# An antibody Fv against a Neolewinella aurantiaca core-binding domain

The target is the core-binding (CB) domain-containing protein from Neolewinella aurantiaca: MAHHPDCQPDIDRFVAHLRVAGMTSSTIINYARSLRDLMEYHHAEADAITARDILAFLAEREKSIGKSTLNTLCYALKYFYGKVLGDPDRIAVDFEDQLRNFSSRQANQFQPQTAR

The starting Fv, numbered sequentially along each chain, is: VH: DVQLQESGPSLVKPSQTLSLTCSVTGDSISSGSRSWIRKFPGNRLEYMGYVGSYGNTYYNPSLKSRISITRDTSKNQYYLDLNSVTTEDTATYYCANFRLSYWGQGTLVTVSA VL: DIVLTQSPATLSVTPGNSVSLSCRASQSVLIFLHWYQQKSHESPRLLIKYASKRESGIPSRFRGRGRGTRFRLSINSVETEDFGMYFCQQSFDRPFTFGGGTKLEIK

Here is the predicted structure of the unmutated complex.
Amino acid sequence: MAHHPDCQPDIDRFVAHLRVAGMTSSTIINYARSLRDLMEYHHAEADAITARDILAFLAEREKSIGKSTLNTLCYALKYFYGKVLGDPDRIAVDFEDQLRNFSSRQANQFQPQTAR
Amino acid sequence: DVQLQESGPSLVKPSQTLSLTCSVTGDSISSGSRSWIRKFPGNRLEYMGYVGSYGNTYYNPSLKSRISITRDTSKNQYYLDLNSVTTEDTATYYCANFRLSYWGQGTLVTVSA
Amino acid sequence: DIVLTQSPATLSVTPGNSVSLSCRASQSVLIFLHWYQQKSHESPRLLIKYASKRESGIPSRFRGRGRGTRFRLSINSVETEDFGMYFCQQSFDRPFTFGGGTKLEIK
Repeated sequence: MAHHPDCQPDIDRFVAHLRVAGMTSSTIINYARSLRDLMEYHHAEADAITARDILAFLAEREKSIGKSTLNTLCYALKYFYGKVLGDPDRIAVDFEDQLRNFSSRQANQFQPQTAR
Repeated sequence: DVQLQESGPSLVKPSQTLSLTCSVTGDSISSGSRSWIRKFPGNRLEYMGYVGSYGNTYYNPSLKSRISITRDTSKNQYYLDLNSVTTEDTATYYCANFRLSYWGQGTLVTVSA
Repeated sequence: DIVLTQSPATLSVTPGNSVSLSCRASQSVLIFLHWYQQKSHESPRLLIKYASKRESGIPSRFRGRGRGTRFRLSINSVETEDFGMYFCQQSFDRPFTFGGGTKLEIK
């Protein structure tokens, strides 16, 4: 039985920062959900989530959400790590290319190379 | 002005538990994950593990079952316990923040009969 | 585990000359490769984070480059204070790992 990660302090910190920055209630809710989803996916606090962890999460979400929603998810996470944690390089500037390459590699790992 | 200071015994006998303390000033240990790293004779560095802001832990699989990292937020200290040590655990032990940008001064622990 | 292989093991240089140190990863670590300096009887000092970004207070003669599996640290016009050990470290995936080090020594 997996326990819910203790994500509320990171979420509260994010929400407070977004309010000071003047974001709309809709943006705050969506950005906070994005961070919560990442933390729950890995069962880890935000600062301990590695770049590989973030790419794995994004690659999985890519399977079930549209490109626009994925872009919003990526921007929310970039905002948090860059503006709130002070670590903008956690999600690299070219992350879309890195995600594409990571997703391709994941698909090859999870789909056996058995010929029909 | 963040400072980290390792403390504990410099000599431990084989089969005993190696116990170290990291005392932190200038920053709260609740602000992020806190790491232990060791450097063996011959300049090989090994990341040992961390304790997170909420008490969650990660341990290097090479040390799994033998390592415990804990903390006391009221003292702003965190701790390393390494069980069942052998002479191969002789190393300089460092505490550091999660991003490894601030390191303690290191403490040499010798495991010898 | 991601293995980081540093070369050369030892690099002898006359102060004023420039050097380049290599770090190769057994699998891609993207840009999540960092460089440390350690002098005798001191703790490691972060020089370069994320392959190419100098940590605050690090002189501009230190430059990092690379991505994926191949990384280099360059030191232009080596000064006497630069001699010591240099380590690369990856933070892409757990366990985080270090290279075996390059010793920079006076020729």

Every structure and binding outcome here comes from computational prediction, and none from measurement.

## The heavy-chain loops and their light-chain neighbours

We begin with heavy-chain G52→H/R99→K, which brings a large predicted loss. In CDR-H2, G52 only grazes target E45, whereas histidine rests against A44 and E45. In CDR-H3, R99 forms a salt bridge with target D47, hydrogen-bonds to the L85 backbone and lies against D87. The lysine keeps none of this and merely brushes R90. Those missing contacts may matter, but with two mutations at once we cannot assign the blame. The starting design remains the parent sequence.

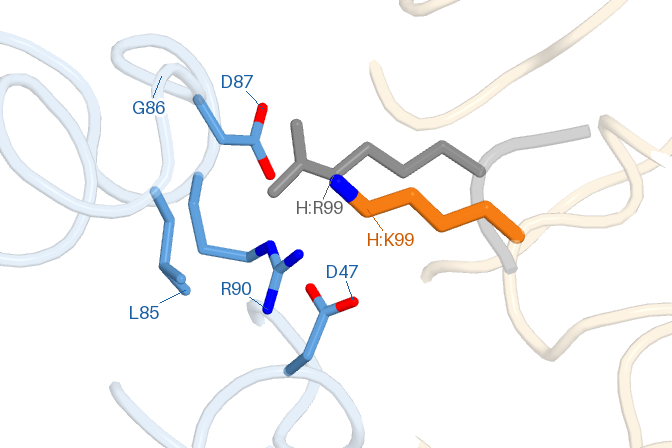
Heavy-chain R99→K beside target D47, L85, G86, D87 and R90, with the old side chain in gray, the new one in orange and target residues in blue. The close-ups each come from a single predicted structure, whose polar contacts are dashed; the text goes by what most predictions agree on, which may be fewer bonds.

Next is light-chain F32→K/F92→V, and predicted affinity is about the same. F32, in CDR-L1, trades its packing on target A51 and R90 for a lysine salt bridge to D87, close to the like charge of R90. F92, in CDR-L3, lies across target A51, R52 and L55 and makes backbone hydrogen bonds to T50 and R52, while valine just reaches T50. The pose shifts, and heavy-chain Y54 and N56 find target A44. New contacts may be offsetting lost ones, and neither mutation is kept.

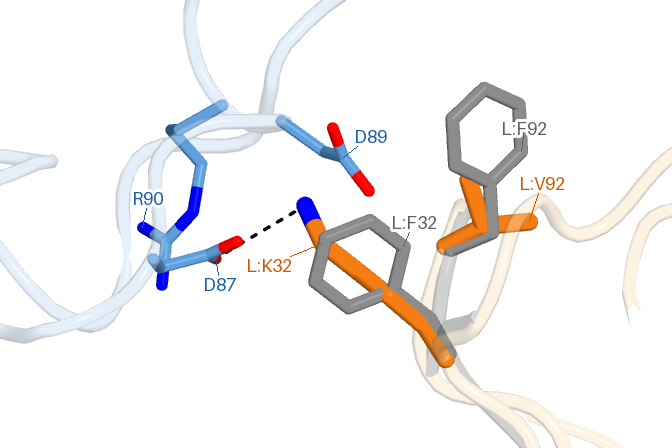
Light-chain F32→K/F92→V near target D87, D89 and R90, with the old binder laid onto the new pose.

Heavy-chain Y54→R leaves the prediction essentially unchanged. This CDR-H2 tyrosine sits against target D6, P9 and E45. Arginine keeps P9 and forms salt bridges with D10 and E45. A positive charge suits these acids, but exposed charges must give up water to pair, which may explain the even trade. We keep the tyrosine.

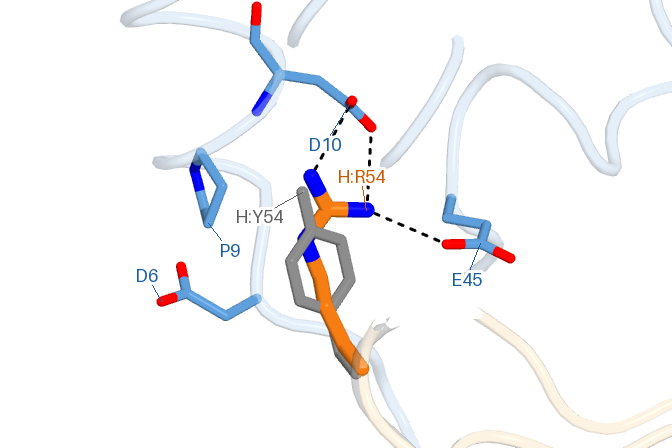
Heavy-chain Y54→R with target D6, P9, D10 and E45.

With light-chain F96→P, there is no real predicted gain or loss. The CDR-L3 phenylalanine leans on target T50, and proline makes no lasting contact. Light-chain R94 now packs against T50, perhaps covering for the missing ring. The parent sequence stands.

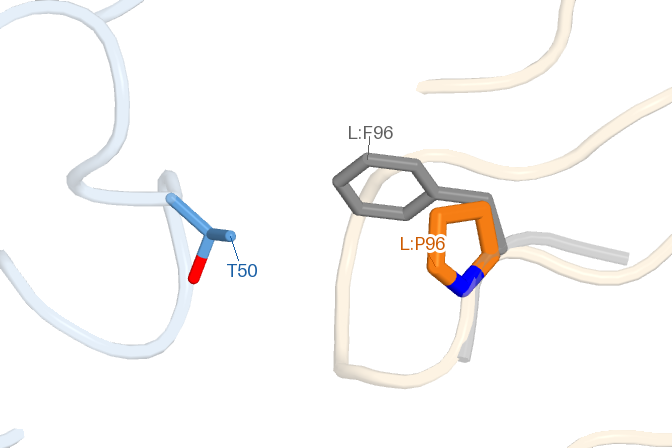
Light-chain F96→P next to target T50.

## Around the target's A51 and D89

Now take heavy-chain R99→K/light-chain F92→Y: a predicted gain. The lysine gives up arginine's contacts with target D47 and L85 but forms a salt bridge with D87, still near R90. The tyrosine holds the backbone hydrogen bond to target T50 and the packing on A51 and R52, while losing L55 and the backbone bond to R52. Nearby, light-chain F32 picks up target D89, and heavy-chain F98 lets go of D47.

Notice that this same lysine appeared in our first candidate, so its effect seems to depend on its company. We cannot divide the credit, and both mutations enter the parent sequence.

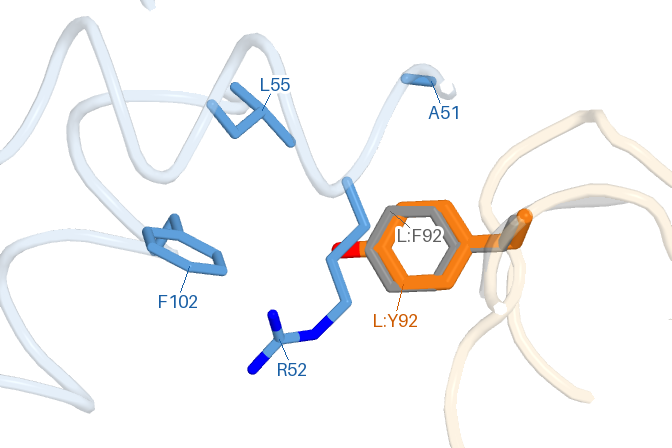
Light-chain F92→Y with target A51, R52, L55 and F102.

For heavy-chain S33→G/light-chain Y92→H, predicted affinity is much lower. In the parent sequence, S33 of CDR-H1 hydrogen-bonds to target E45, and Y92 meets T50, A51 and R52. Glycine has no hydroxyl to offer, and histidine is a smaller, more polar ring. However, this candidate cannot be placed on the target with confidence, so we have no reliable new contacts to explain the result. We drop it.

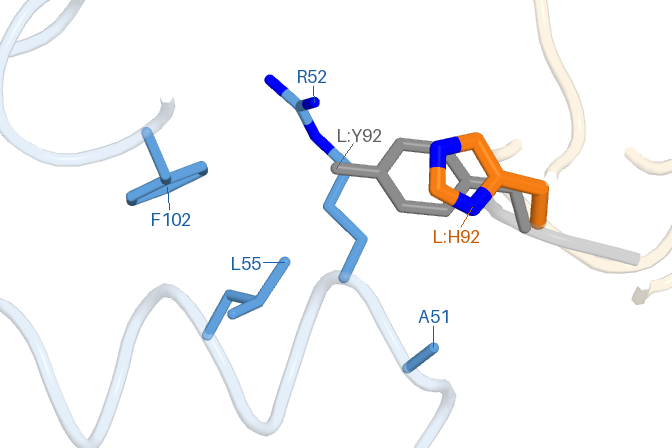
Light-chain Y92→H with target A51, R52, L55 and F102.

Light-chain F32→L, on its own, gives a predicted loss. Phenylalanine spans target A51, D89 and R90, whereas leucine reaches only A51. Heavy-chain K99 also slips from a salt bridge with target D87 to simple packing. The likely lesson is that a broad ring covers this surface better than a branched aliphatic group does, and F32 stays.

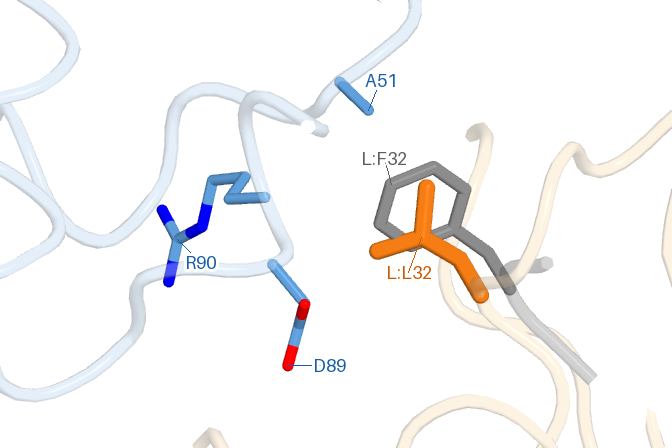
Light-chain F32→L beside target A51, D89 and R90.

A large predicted loss follows heavy-chain G52→L/light-chain Y92→F. Leucine presses on target E45 and D47, where glycine hardly touched E45. Phenylalanine keeps the tyrosine's contacts and regains target L55. The pose shifts, and light-chain F32 leaves target D89. Since position 92 simply returns to its starting residue, we might suspect the greasy leucine beside the acids, although this pair cannot establish that. The parent sequence is unchanged.

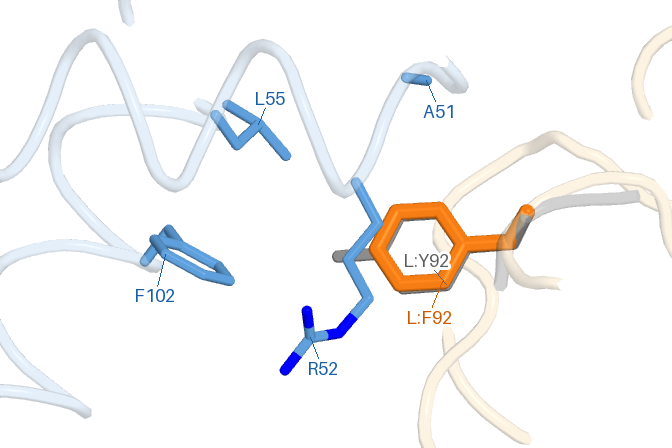
Light-chain Y92→F with target A51, R52, L55 and F102.

Our next candidate is light-chain L30→G/K53→R, and predicted affinity falls sharply. L30, in CDR-L1, rests on target Q98, and glycine loses that contact. In CDR-L2, arginine reproduces the lysine's packing and salt bridge with target D89. Elsewhere, light-chain I31 gains target A92 while F32 loses D89. Removing the leucine, and perhaps loosening its loop, is the more plausible cause, but it is not tested alone. Neither mutation goes forward.

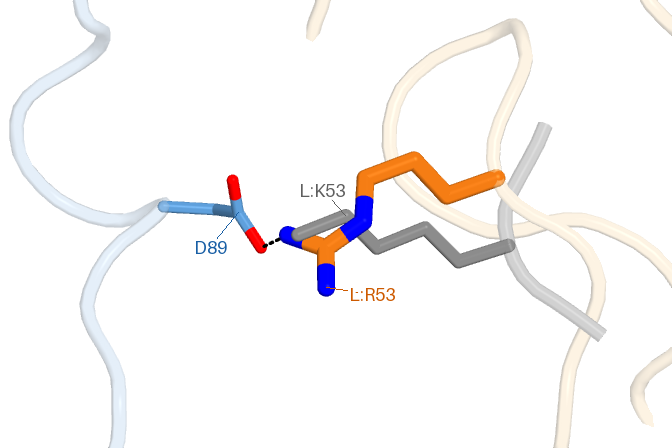
Light-chain K53→R next to target D89.

## Around the target's E45, D47 and D87

Heavy-chain S53→R/F98→W makes little difference to predicted affinity. S53, in CDR-H2, hydrogen-bonds to target E45 through both backbone and side chain. Arginine keeps the backbone bond and adds a salt bridge to D47, but approaches the positive R13. In CDR-H3, tryptophan extends the phenylalanine's packing from target A48 to D47 and hydrogen-bonds to the D47 backbone. Meanwhile, heavy-chain S33 loses its bond to E45, and K99 its bridge to D87. The exchanges appear to cancel, so we move on without them.

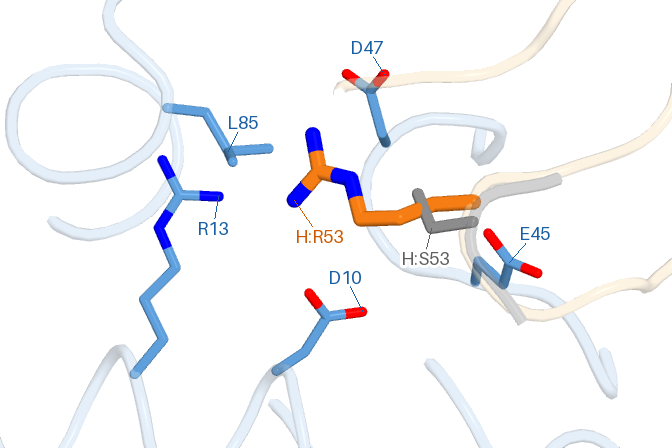
Heavy-chain S53→R with target D10, R13, E45, D47 and L85.

The prediction also holds level for heavy-chain Y50→W. Either ring packs against target A48, though with tryptophan in place, heavy-chain F98 loses its own contact there. A small alanine probably offers little extra surface for a larger ring, and Y50 is retained.

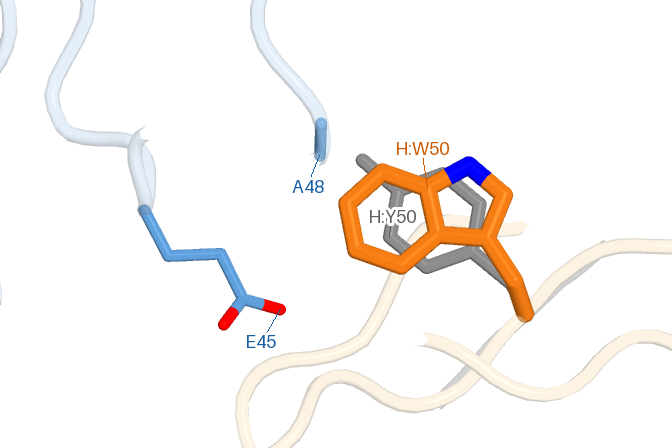
Heavy-chain Y50→W near target E45 and A48.

With heavy-chain G52→P/light-chain L30→I, predicted affinity is higher. Proline settles against target E45, which glycine only skimmed, and isoleucine preserves the leucine's contact with Q98. Along CDR-H2, Y54 gains target P5 and M39, and N56 forms a backbone-to-backbone hydrogen bond with H43, although light-chain F32 loses D89. Proline restricts the backbone and may hold this loop in a useful shape, but the isoleucine could contribute too. Both join the parent sequence.

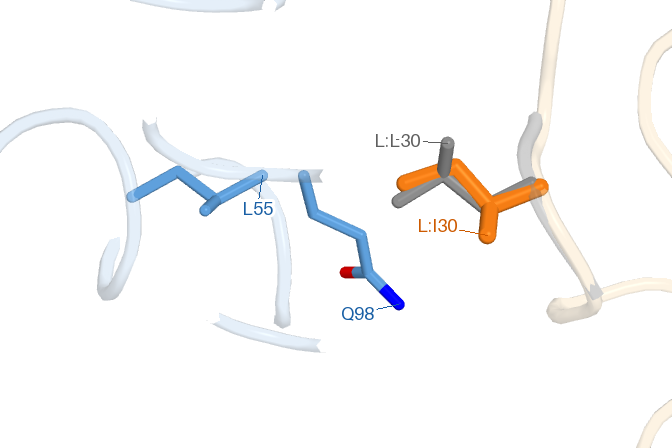
Light-chain L30→I with target L55 and Q98.

Light-chain Y50→N comes out about even in predicted affinity. This CDR-L2 tyrosine hydrogen-bonds to target D87 and lies against D87 and D89. The shorter asparagine bonds to and packs on D89 instead. Light-chain F32 regains D89, while heavy-chain Y54 loses target P5. Either hydrogen-bond donor seems acceptable beside these acids, and the tyrosine stays.

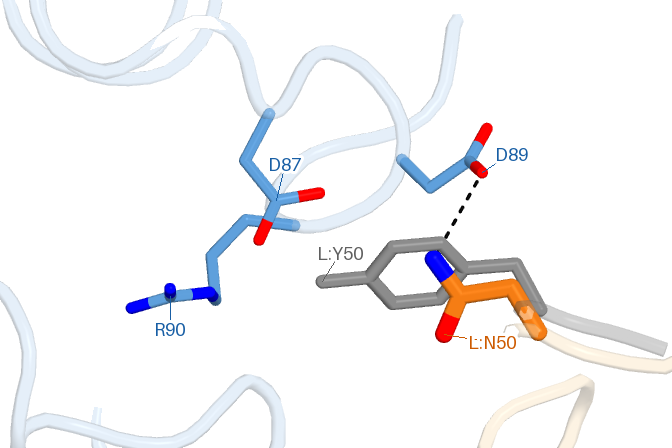
Light-chain Y50→N beside target D87, D89 and R90.

For heavy-chain P52→R/G55→H, we see no appreciable predicted change. Arginine keeps the proline's packing on target E45 and adds salt bridges to E45 and D47. Histidine reaches target H3 with packing and a backbone hydrogen bond, where glycine only skirted P5 and H43. In exchange, heavy-chain S33 moves its hydrogen bonds from E45 to D47, and S53 loses its backbone bond to E45. So position 52 can hold a long side chain, at least a positive one in this pairing, but the parent sequence stays as it is.

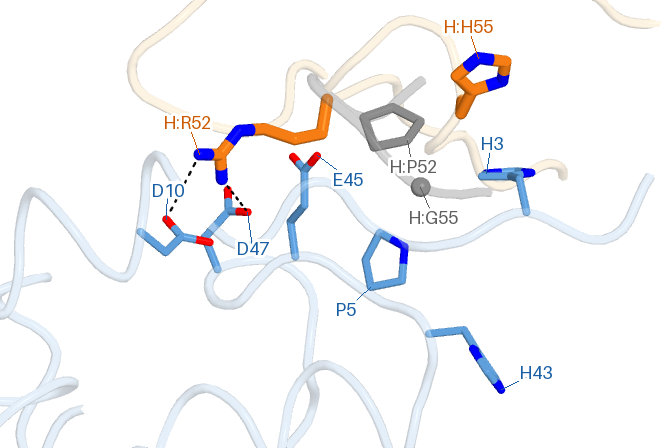
Heavy-chain P52→R/G55→H with target H3, P5, D10, H43, E45 and D47.

Heavy-chain F98→L yields a predicted gain. In the current parent sequence, the phenylalanine touches target D47 and A48. Leucine keeps only A48, and neighbouring heavy-chain K99 gains a salt bridge to D47. Here a single mutation earns the credit, plausibly because the smaller side chain gives the lysine access to the acid. We carry it forward.

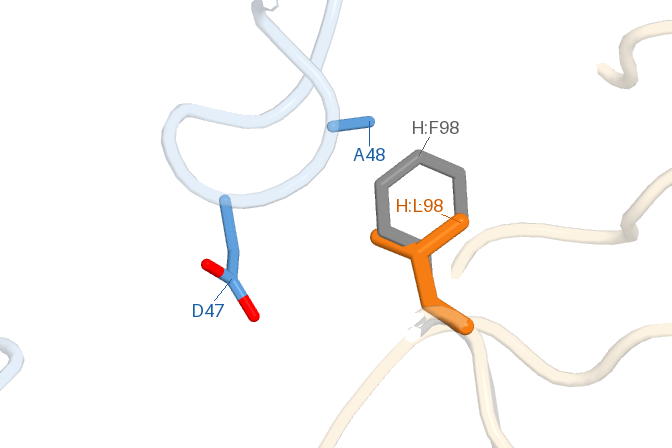
Heavy-chain F98→L next to target D47 and A48.

## The interface as a whole

That candidate is the best overall, with a confidently modelled interface and much higher predicted affinity than the start. It carries heavy-chain G52→P/F98→L/R99→K and light-chain L30→I/F92→Y.

Its sequence is: VH: DVQLQESGPSLVKPSQTLSLTCSVTGDSISSGSRSWIRKFPGNRLEYMGYVPSYGNTYYNPSLKSRISITRDTSKNQYYLDLNSVTTEDTATYYCANLKLSYWGQGTLVTVSA VL: DIVLTQSPATLSVTPGNSVSLSCRASQSVIIFLHWYQQKSHESPRLLIKYASKRESGIPSRFRGRGRGTRFRLSINSVETEDFGMYFCQQSYDRPFTFGGGTKLEIK

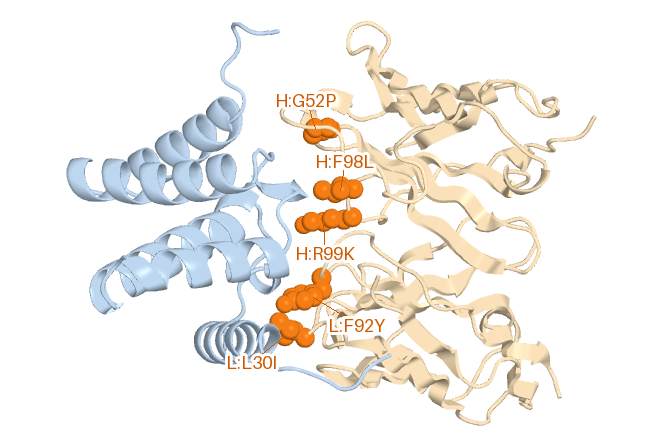
The whole final complex, with the target in pale blue, the binder in pale orange and the side chains that differ from the start as orange spheres.

So what does this target want? On the heavy chain, the predictions favor small hydrogen-bonding residues at 33 and 53 for target E45, with a compact proline between the loop's aromatic residues at 52. Y50 covers target A48, and Y54 spreads over the surface around P9, D10 and M39. They favor lysine at 99, bridging target D47 and D87, beside a modest hydrophobic residue at 98.

On the light chain, they favor a branched hydrophobic residue at 30 against target Q98, a ring at 32 over A51 and R90, and tyrosine at 92 along A51, R52 and L55. Position 50 supplies a hydrogen-bond donor for the target's acids. Complementary charges complete the modelled interface: light-chain K53, R67, D93 and R94 pair with target D89, D94, R52 and D53, respectively, though their individual worth is untested.

The clearest thing to avoid is leucine at light-chain 32. Histidine or leucine at heavy-chain 52, glycine at heavy-chain 33 or light-chain 30, and histidine at light-chain 92 also deserve caution, though their predicted losses all come in pairs. Larger rings and extra salt bridges do not automatically help. The predictions favor side chains that fit while leaving their neighbours free to reach the target.